# Reshaping a minibinder for a GAF domain-containing protein

Our target was a GAF domain-containing protein from a Bdellovibrionales bacterium.

Target sequence: MSEHFLAYIRAHIEALREELGADAMSVYERDEEERVARLLAWAGEKPREIAPFDVPPVGTCAKTGKGILIEKKHERPKFRSLVIVPLEAHGEQFGVLNCASEKAEYFKSQKLLTAVRSVAEMLARQWSTPGTEHLH

Starting binder: MSEEGFLNIHVELKDDGTVFLQLVDENGVVENSISFLNSSDRKFARKLRKILKKIYRAKKEGDEEELDKAKDELIDLLIRWVFGDDDDDDQ

Computed backbone of the complex, before any changes:
Amino acid sequence: MSEHFLAYIRAHIEALREELGADAMSVYERDEEERVARLLAWAGEKPREIAPFDVPPVGTCAKTGKGILIEKKHERPKFRSLVIVPLEAHGEQFGVLNCASEKAEYFKSQKLLTAVRSVAEMLARQWSTPGTEHLH
Amino acid sequence: MSEEGFLNIHVELKDDGTVFLQLVDENGVVENSISFLNSSDRKFARKLRKILKKIYRAKKEGDEEELDKAKDELIDLLIRWVFGDDDDDDQ
């Protein structure tokens, strides 16, 4: 399936979290048959292991393939800015990237959104190319 | 991929008391609607219903301050649910 991607993401997710300045980062695999997203790797605070497609917001991204930005404006949240993006290549969604910050409006920044999209594109390319089937 | 391409979560309260969570672009165009009445997670659905009752009541009474607070509680639930926050699981 994606044994080398699993090894890759588990080895690199902490560095990617630090590069984006996120307080938490996680990657989910999309399971279309069971209609859930399954946690593959995380850094920082661990999220829920299973995110069903009908339970927002991670499941919503897995179901729809649409990026989601959530901003908490009022006091008392631990996390105040979340960005959730699909990991897709060649018209296929493999999973979901979730990033969270304790800083208000952190991912509302265009520079950070561009960086998140770039990370998501790189991860999706790694996921879509298992490394052994393209020996033609 | 577009730089404006992220969807915001918008709460729509229908006349029959049904509440939908809508994914809305920066122009206010609804891209997707999610009904929470059929959520497979019973605990999430129960917590959501409590907040939706607050939203419905605040809107019916015209209490804009309480409506804003209740919508903020909904956003807080969504964020906390991502991380499996303690709600009553520890009891």

Every structure and every effect on binding here was computed, and none was measured.

## 1. F83M

Our first mutant, F83M, left predicted affinity about the same, so we kept the starting design. At the end of the binder's second helix, F83 had lain against target A24, E45, P47, F79 and A100. Methionine gave up the first three but reached target L82, suggesting that a flexible, nonpolar chain could settle differently into this pocket.

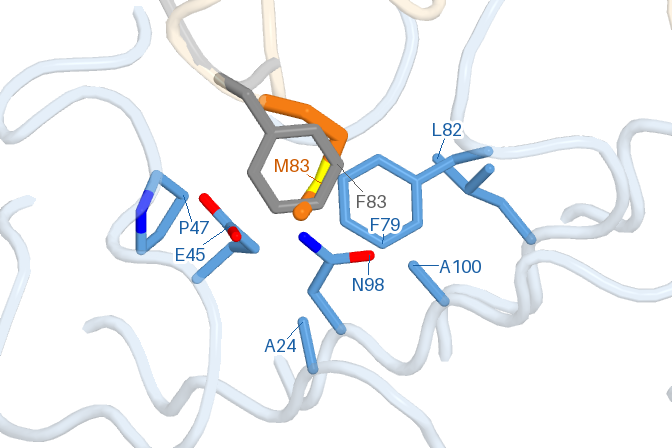
F83M near target P47, F79, L82 and A100, with the old side chain gray, the new one orange and target residues blue. These views use one predicted model apiece and draw its polar contacts as dashes; the text goes by what most predictions agree on, which may be fewer bonds.

## 2. F6M+D41L+I75W+F83V

This mutant badly underperformed the running best in silico, and no reliable complex emerged. It altered the binder's loop residue F6, which had covered a largely nonpolar patch around target V83 and V85, the peripheral D41, and helix residues I75 and F83. With so much changed, we could not single out a cause.

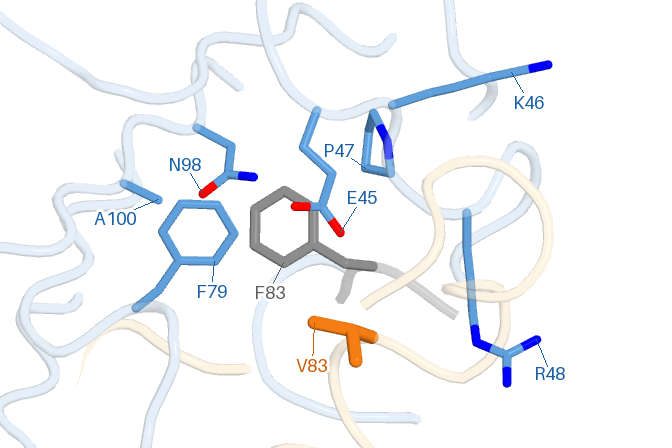
F83V overlaid on the earlier pose, near target P47, F79 and A100.

## 3. F83L

With F83L alone, predicted affinity was far lower. The binder had no dependable placement, so we had no new contacts to inspect. Since methionine was tolerated, being nonpolar was apparently not enough: branched leucine may have lacked the reach or shape for the pocket by target F79.

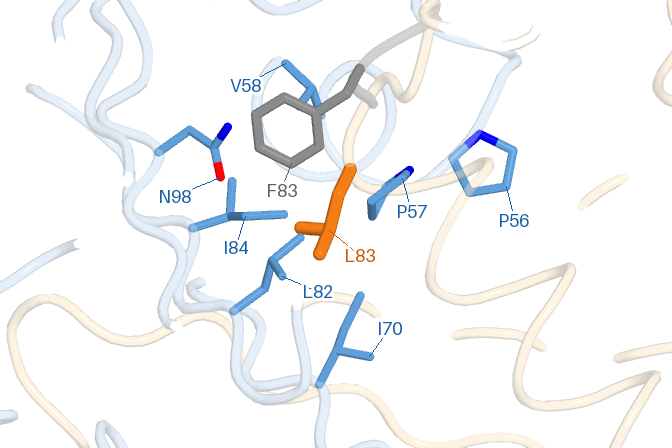
F83L overlaid on the earlier pose, near target V58, I70 and L82.

## 4. I9F+E31Y+I75W+I79W

These swaps were expected to reduce affinity sharply, and they left the binding mode uncertain. Binder strand residue I9 had met target I68 and I70, while E31 had paired with target K66. On the binder's helix, I75 and I79 had rested against target K72. Large rings may have crowded these sites, though none was tested alone.

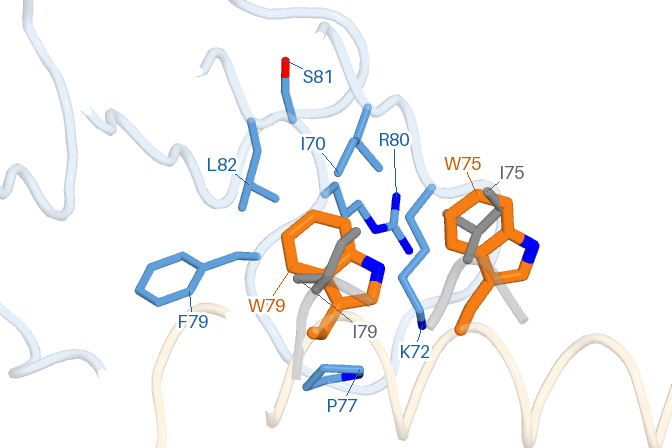
I79W and I75W near target I70, K72, F79 and L82.

## 5. D68L+F83R

Predicted affinity fell far below the running best with D68L+F83R, and no convincing arrangement formed. Binder helix residue D68 had only grazed target H74. Putting charged arginine into the mostly nonpolar pocket at binder position 83 was the likelier problem, but the pair could not prove it.

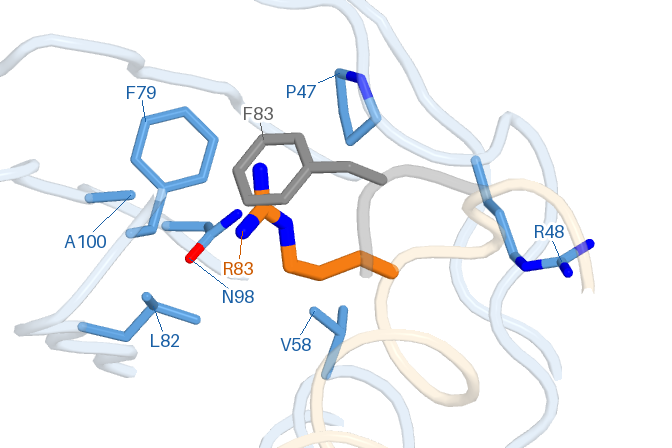
F83R overlaid on the earlier pose, near target P47, F79 and L82.

## 6. E3S

E3S performed on a par with the running best in silico and was not kept. In the binder's opening loop, E3 had merely brushed target Q110, and serine made no lasting contact. There seemed to be little to lose here.

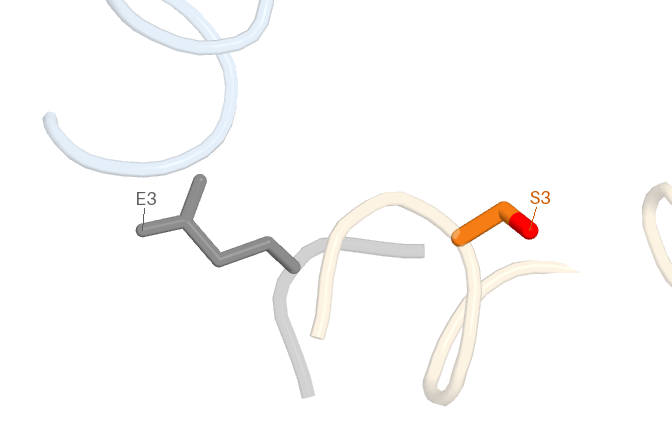
E3S, with the old binder overlaid on the new pose and no target residue close enough to draw.

## 7. D72L

D72L was expected to reduce affinity greatly. On the binder's second helix, D72 had nestled against target K72 and H74, forming a salt bridge with the lysine. Leucine is similar in size but uncharged, and with it the complex became uncertain. This polar target loop appeared to favor an acidic partner.

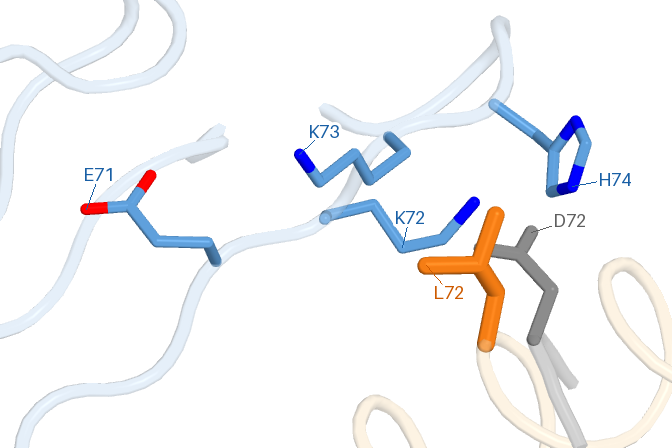
D72L overlaid on the earlier pose, near target K72, K73 and H74.

## 8. K43R+F83M

This pair outperformed the starting design in silico and became the running best. Binder M83 sat against target P47, F79, L82 and A100, while position 43, in the first helix, stayed off the target before and after. Elsewhere, binder E3 gained target L69 and L113, and the backbone of binder E4 hydrogen-bonded to target R117. F83M alone had been neutral, so K43R or the combination presumably mattered, by a route the contacts did not reveal.

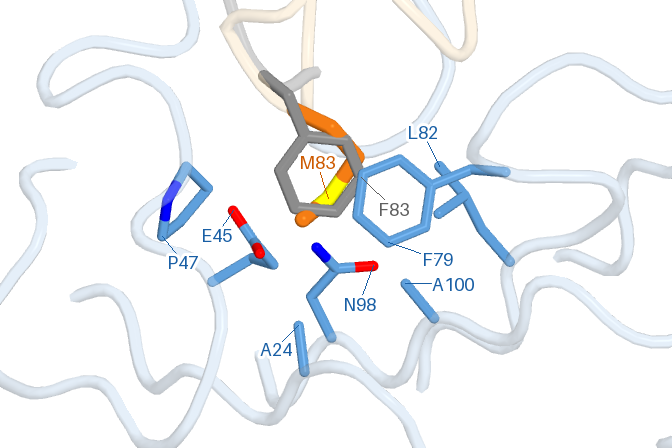
F83M near target P47, F79, L82 and A100.

## 9. F6Y+L7V+L78N+D86L

Here predicted affinity was much lower, with no trustworthy complex. The backbone of binder L7 had hydrogen-bonded to target G67 and L69, right beside the patch held by F6. Binder helix residue L78 had covered target P56 and I70, and tail residue D86 had paired with target R48. Losing nonpolar cover or that charge pair could each have contributed.

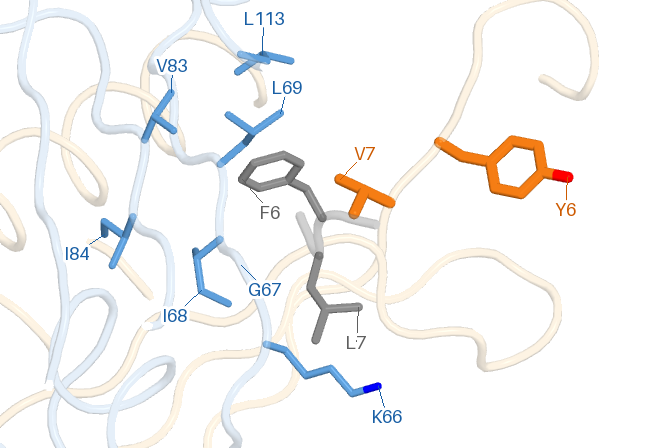
F6Y and L7V overlaid on the earlier pose, near target K66, G67, I68 and L69.

## 10. V82E

V82E underperformed the running best in silico. Binder V82, late in the second helix, had fitted against target P57, V58 and L82. Glutamate kept the backbone hydrogen bond to target R48 and added a bond to the backbone of target V58, but lost target L82. That probably did not repay the cost of placing a charge among nonpolar groups.

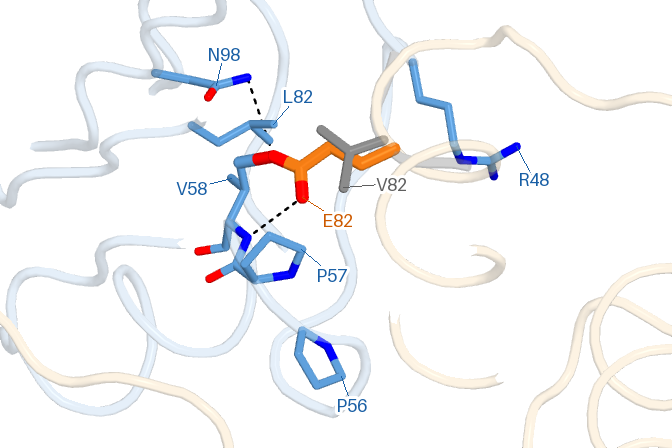
V82E near target P57, V58 and L82.

## 11. I34V

Predicted affinity was higher with I34V, so we carried it forward. Shortening this residue in the binder's third strand removed its contact with target P56. Meanwhile, binder G5 gained a backbone hydrogen bond with target G67, and binder D25 a salt bridge with target K66, though some other contacts went. The smaller side chain may have let the binder settle differently.

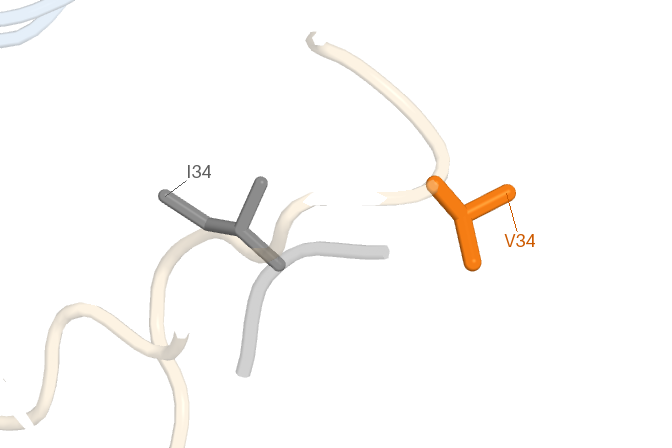
I34V, with the old binder overlaid on the new pose and no target residue close enough to draw.

## 12. F6Y

On its own, F6Y was expected to reduce affinity. Tyrosine kept most of this binder loop's contacts and hydrogen-bonded to target R117, but lost target V83. Farther away, the salt bridge to target K72 passed from binder D72 to D76. The hydroxyl apparently offered no net benefit on this largely nonpolar patch.

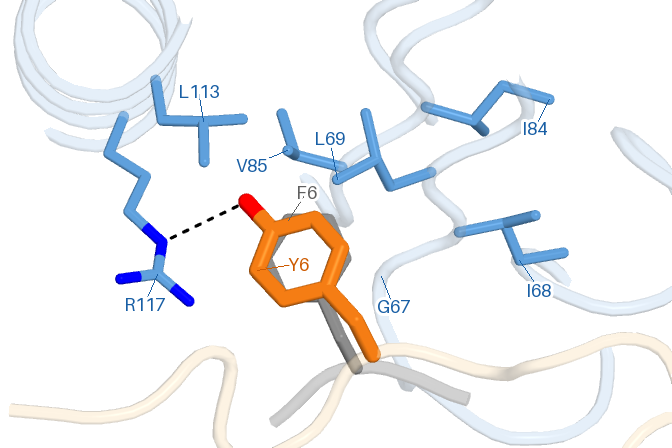
F6Y near target L69, V85, L113 and R117.

## 13. E4P+F6Y+W81Y+D85Q

This mutant underperformed by a wide margin in silico, and its placement was unresolved. The backbone of binder loop residue E4 had bonded to target R117, and proline restricts backbone shape. Binder helix residue W81 had engaged target R48, which tail residue D85 only skimmed. With F6Y also present, the causes stayed entangled.

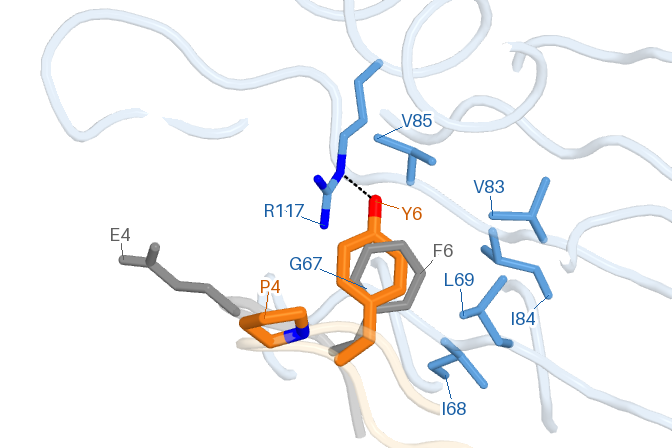
F6Y and E4P near target G67, L69, V85 and R117.

## 14. W81Y

W81Y by itself gave far lower predicted affinity and no credible complex. Binder W81 had leaned on target R48 and hydrogen-bonded to it through the backbone. Aromatic rings pair well with arginine, and in this version of the binder the smaller ring may have given too little support.

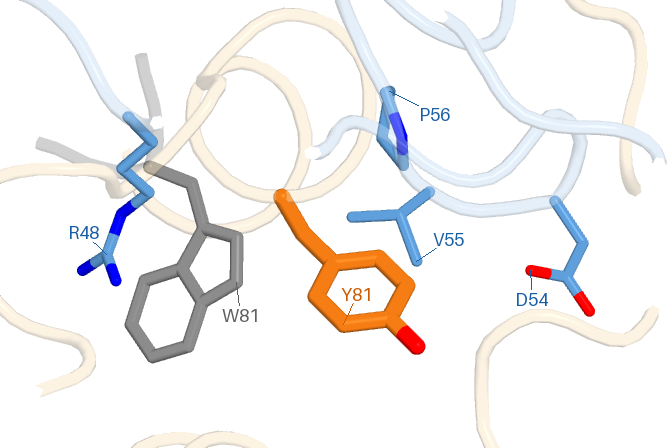
W81Y overlaid on the earlier pose, near target R48, V55 and P56.

## 15. F36N

F36N was expected to reduce affinity severely. In a binder loop, F36 had lain over target D54 and P56, whereas asparagine held no steady contact. Proline offers a nonpolar face that suits an aromatic ring, and a small amide probably could not cover it.

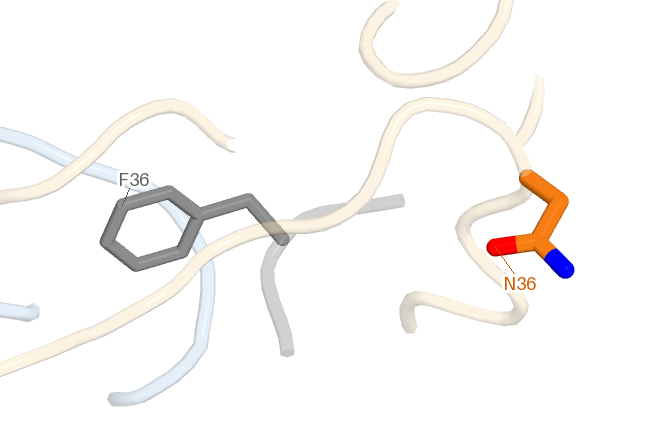
F36N, with the old binder overlaid on the new pose and no target residue close enough to draw.

## 16. D72K

Predicted affinity dropped steeply with D72K, and the binder found no reliable position. Besides its salt bridge to target K72, binder D72 had been hydrogen-bonding to the backbone of target K73 and H74. Lysine would bring like charges together. Since neutral leucine had also fared badly, losing the carboxylate seemed the common cause.

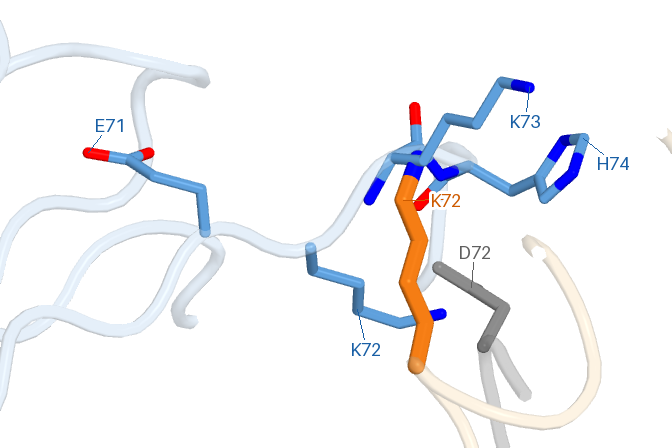
D72K overlaid on the earlier pose, near target K72, K73 and H74.

## 17. L23Y

In silico, L23Y underperformed the running best. In the binder's second strand, L23 had touched target T60, and tyrosine reached target I68 as well. The backbone of binder R80 lost its bond to target R48, but the contacts gave no clear explanation. An unpaired hydroxyl was one possibility.

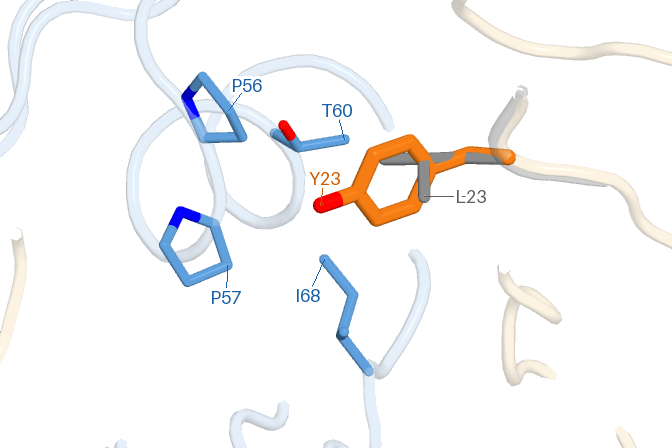
L23Y near target P56, T60 and I68.

## 18. L23F+E31V+S39V+W81Y

These swaps together were expected to enhance affinity, and the mutant became the running best. Binder F23 spanned target P56, T60 and I68, a surface suited to a nonpolar ring. Binder V31 gave up glutamate's salt bridge to target K63, while neighboring N32 gained hydrogen bonds to target T60 and K63. In the binder's loop, V39 only grazed target D54, where serine had packed.

Binder Y81 added a hydrogen bond to target R48 and contact with target V55. Because W81Y alone had done so poorly, its effect apparently depended on its companions, and no single swap earned the credit.

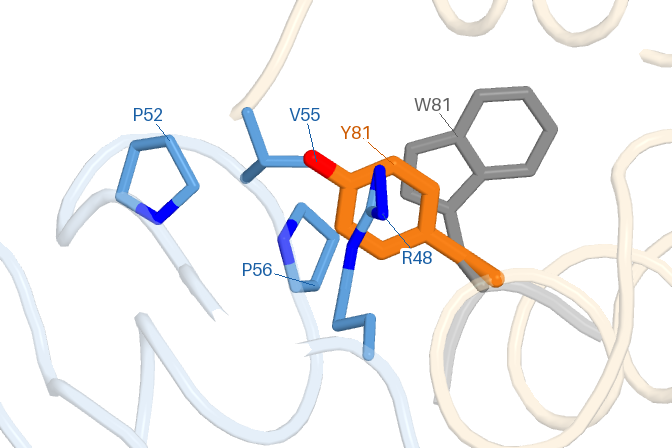
W81Y near target R48, V55 and P56.

## 19. F6Y+K71E

Predicted affinity was essentially unchanged with F6Y+K71E, so the running best stood. Binder Y6 stayed on target G67, I68, L69 and V85 but lost R117. Binder helix position 71 went from no steady contact to a glancing one with target K73. The new acid may have offset a cost from tyrosine, although the binder had also changed since F6Y was tested alone.

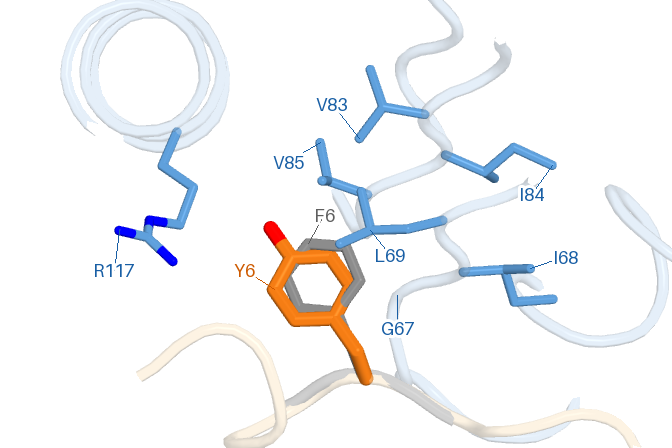
F6Y near target G67, I68, L69 and V85.

## What the target favored

The best design overall was mutant 18, carrying L23F+E31V+I34V+S39V+K43R+W81Y+F83M. It far outperformed the starting design in silico, with a confidently modelled interface.

Final binder: MSEEGFLNIHVELKDDGTVFLQFVDENGVVVNSVSFLNVSDRRFARKLRKILKKIYRAKKEGDEEELDKAKDELIDLLIRYVMGDDDDDDQ

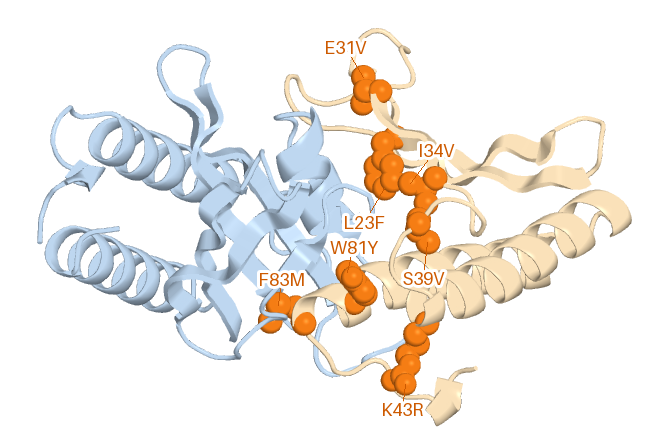
The final complex, with the target pale blue, the binder pale orange and side chains that differ from the start as orange spheres.

The predictions favored a nonpolar center along the binder's second helix. Binder L78, I79 and V82 covered target P56, P57, V58, I70 and L82, while methionine or phenylalanine at binder position 83 filled the pocket by target F79 and A100. Binder F23 and F44 added rings against target P56. Binder F6 covered the patch around target L69 and V85, with the adjoining backbone hydrogen-bonded to target G67.

Around that center, the predictions favored polar partners: aspartate at binder position 72 for the target's K72 to H74 loop, and binder N32 for target T60 and K63. Target R48 suited an aromatic at binder position 81, with tyrosine succeeding only alongside other swaps.

The computed results argued against removing binder D72, charging position 82, placing leucine at 83 or asparagine at 36, and introducing tyrosine alone at 6 or 23. An extra hydrogen bond did not reliably raise predicted affinity, and a swap's value could depend on the rest of the binder.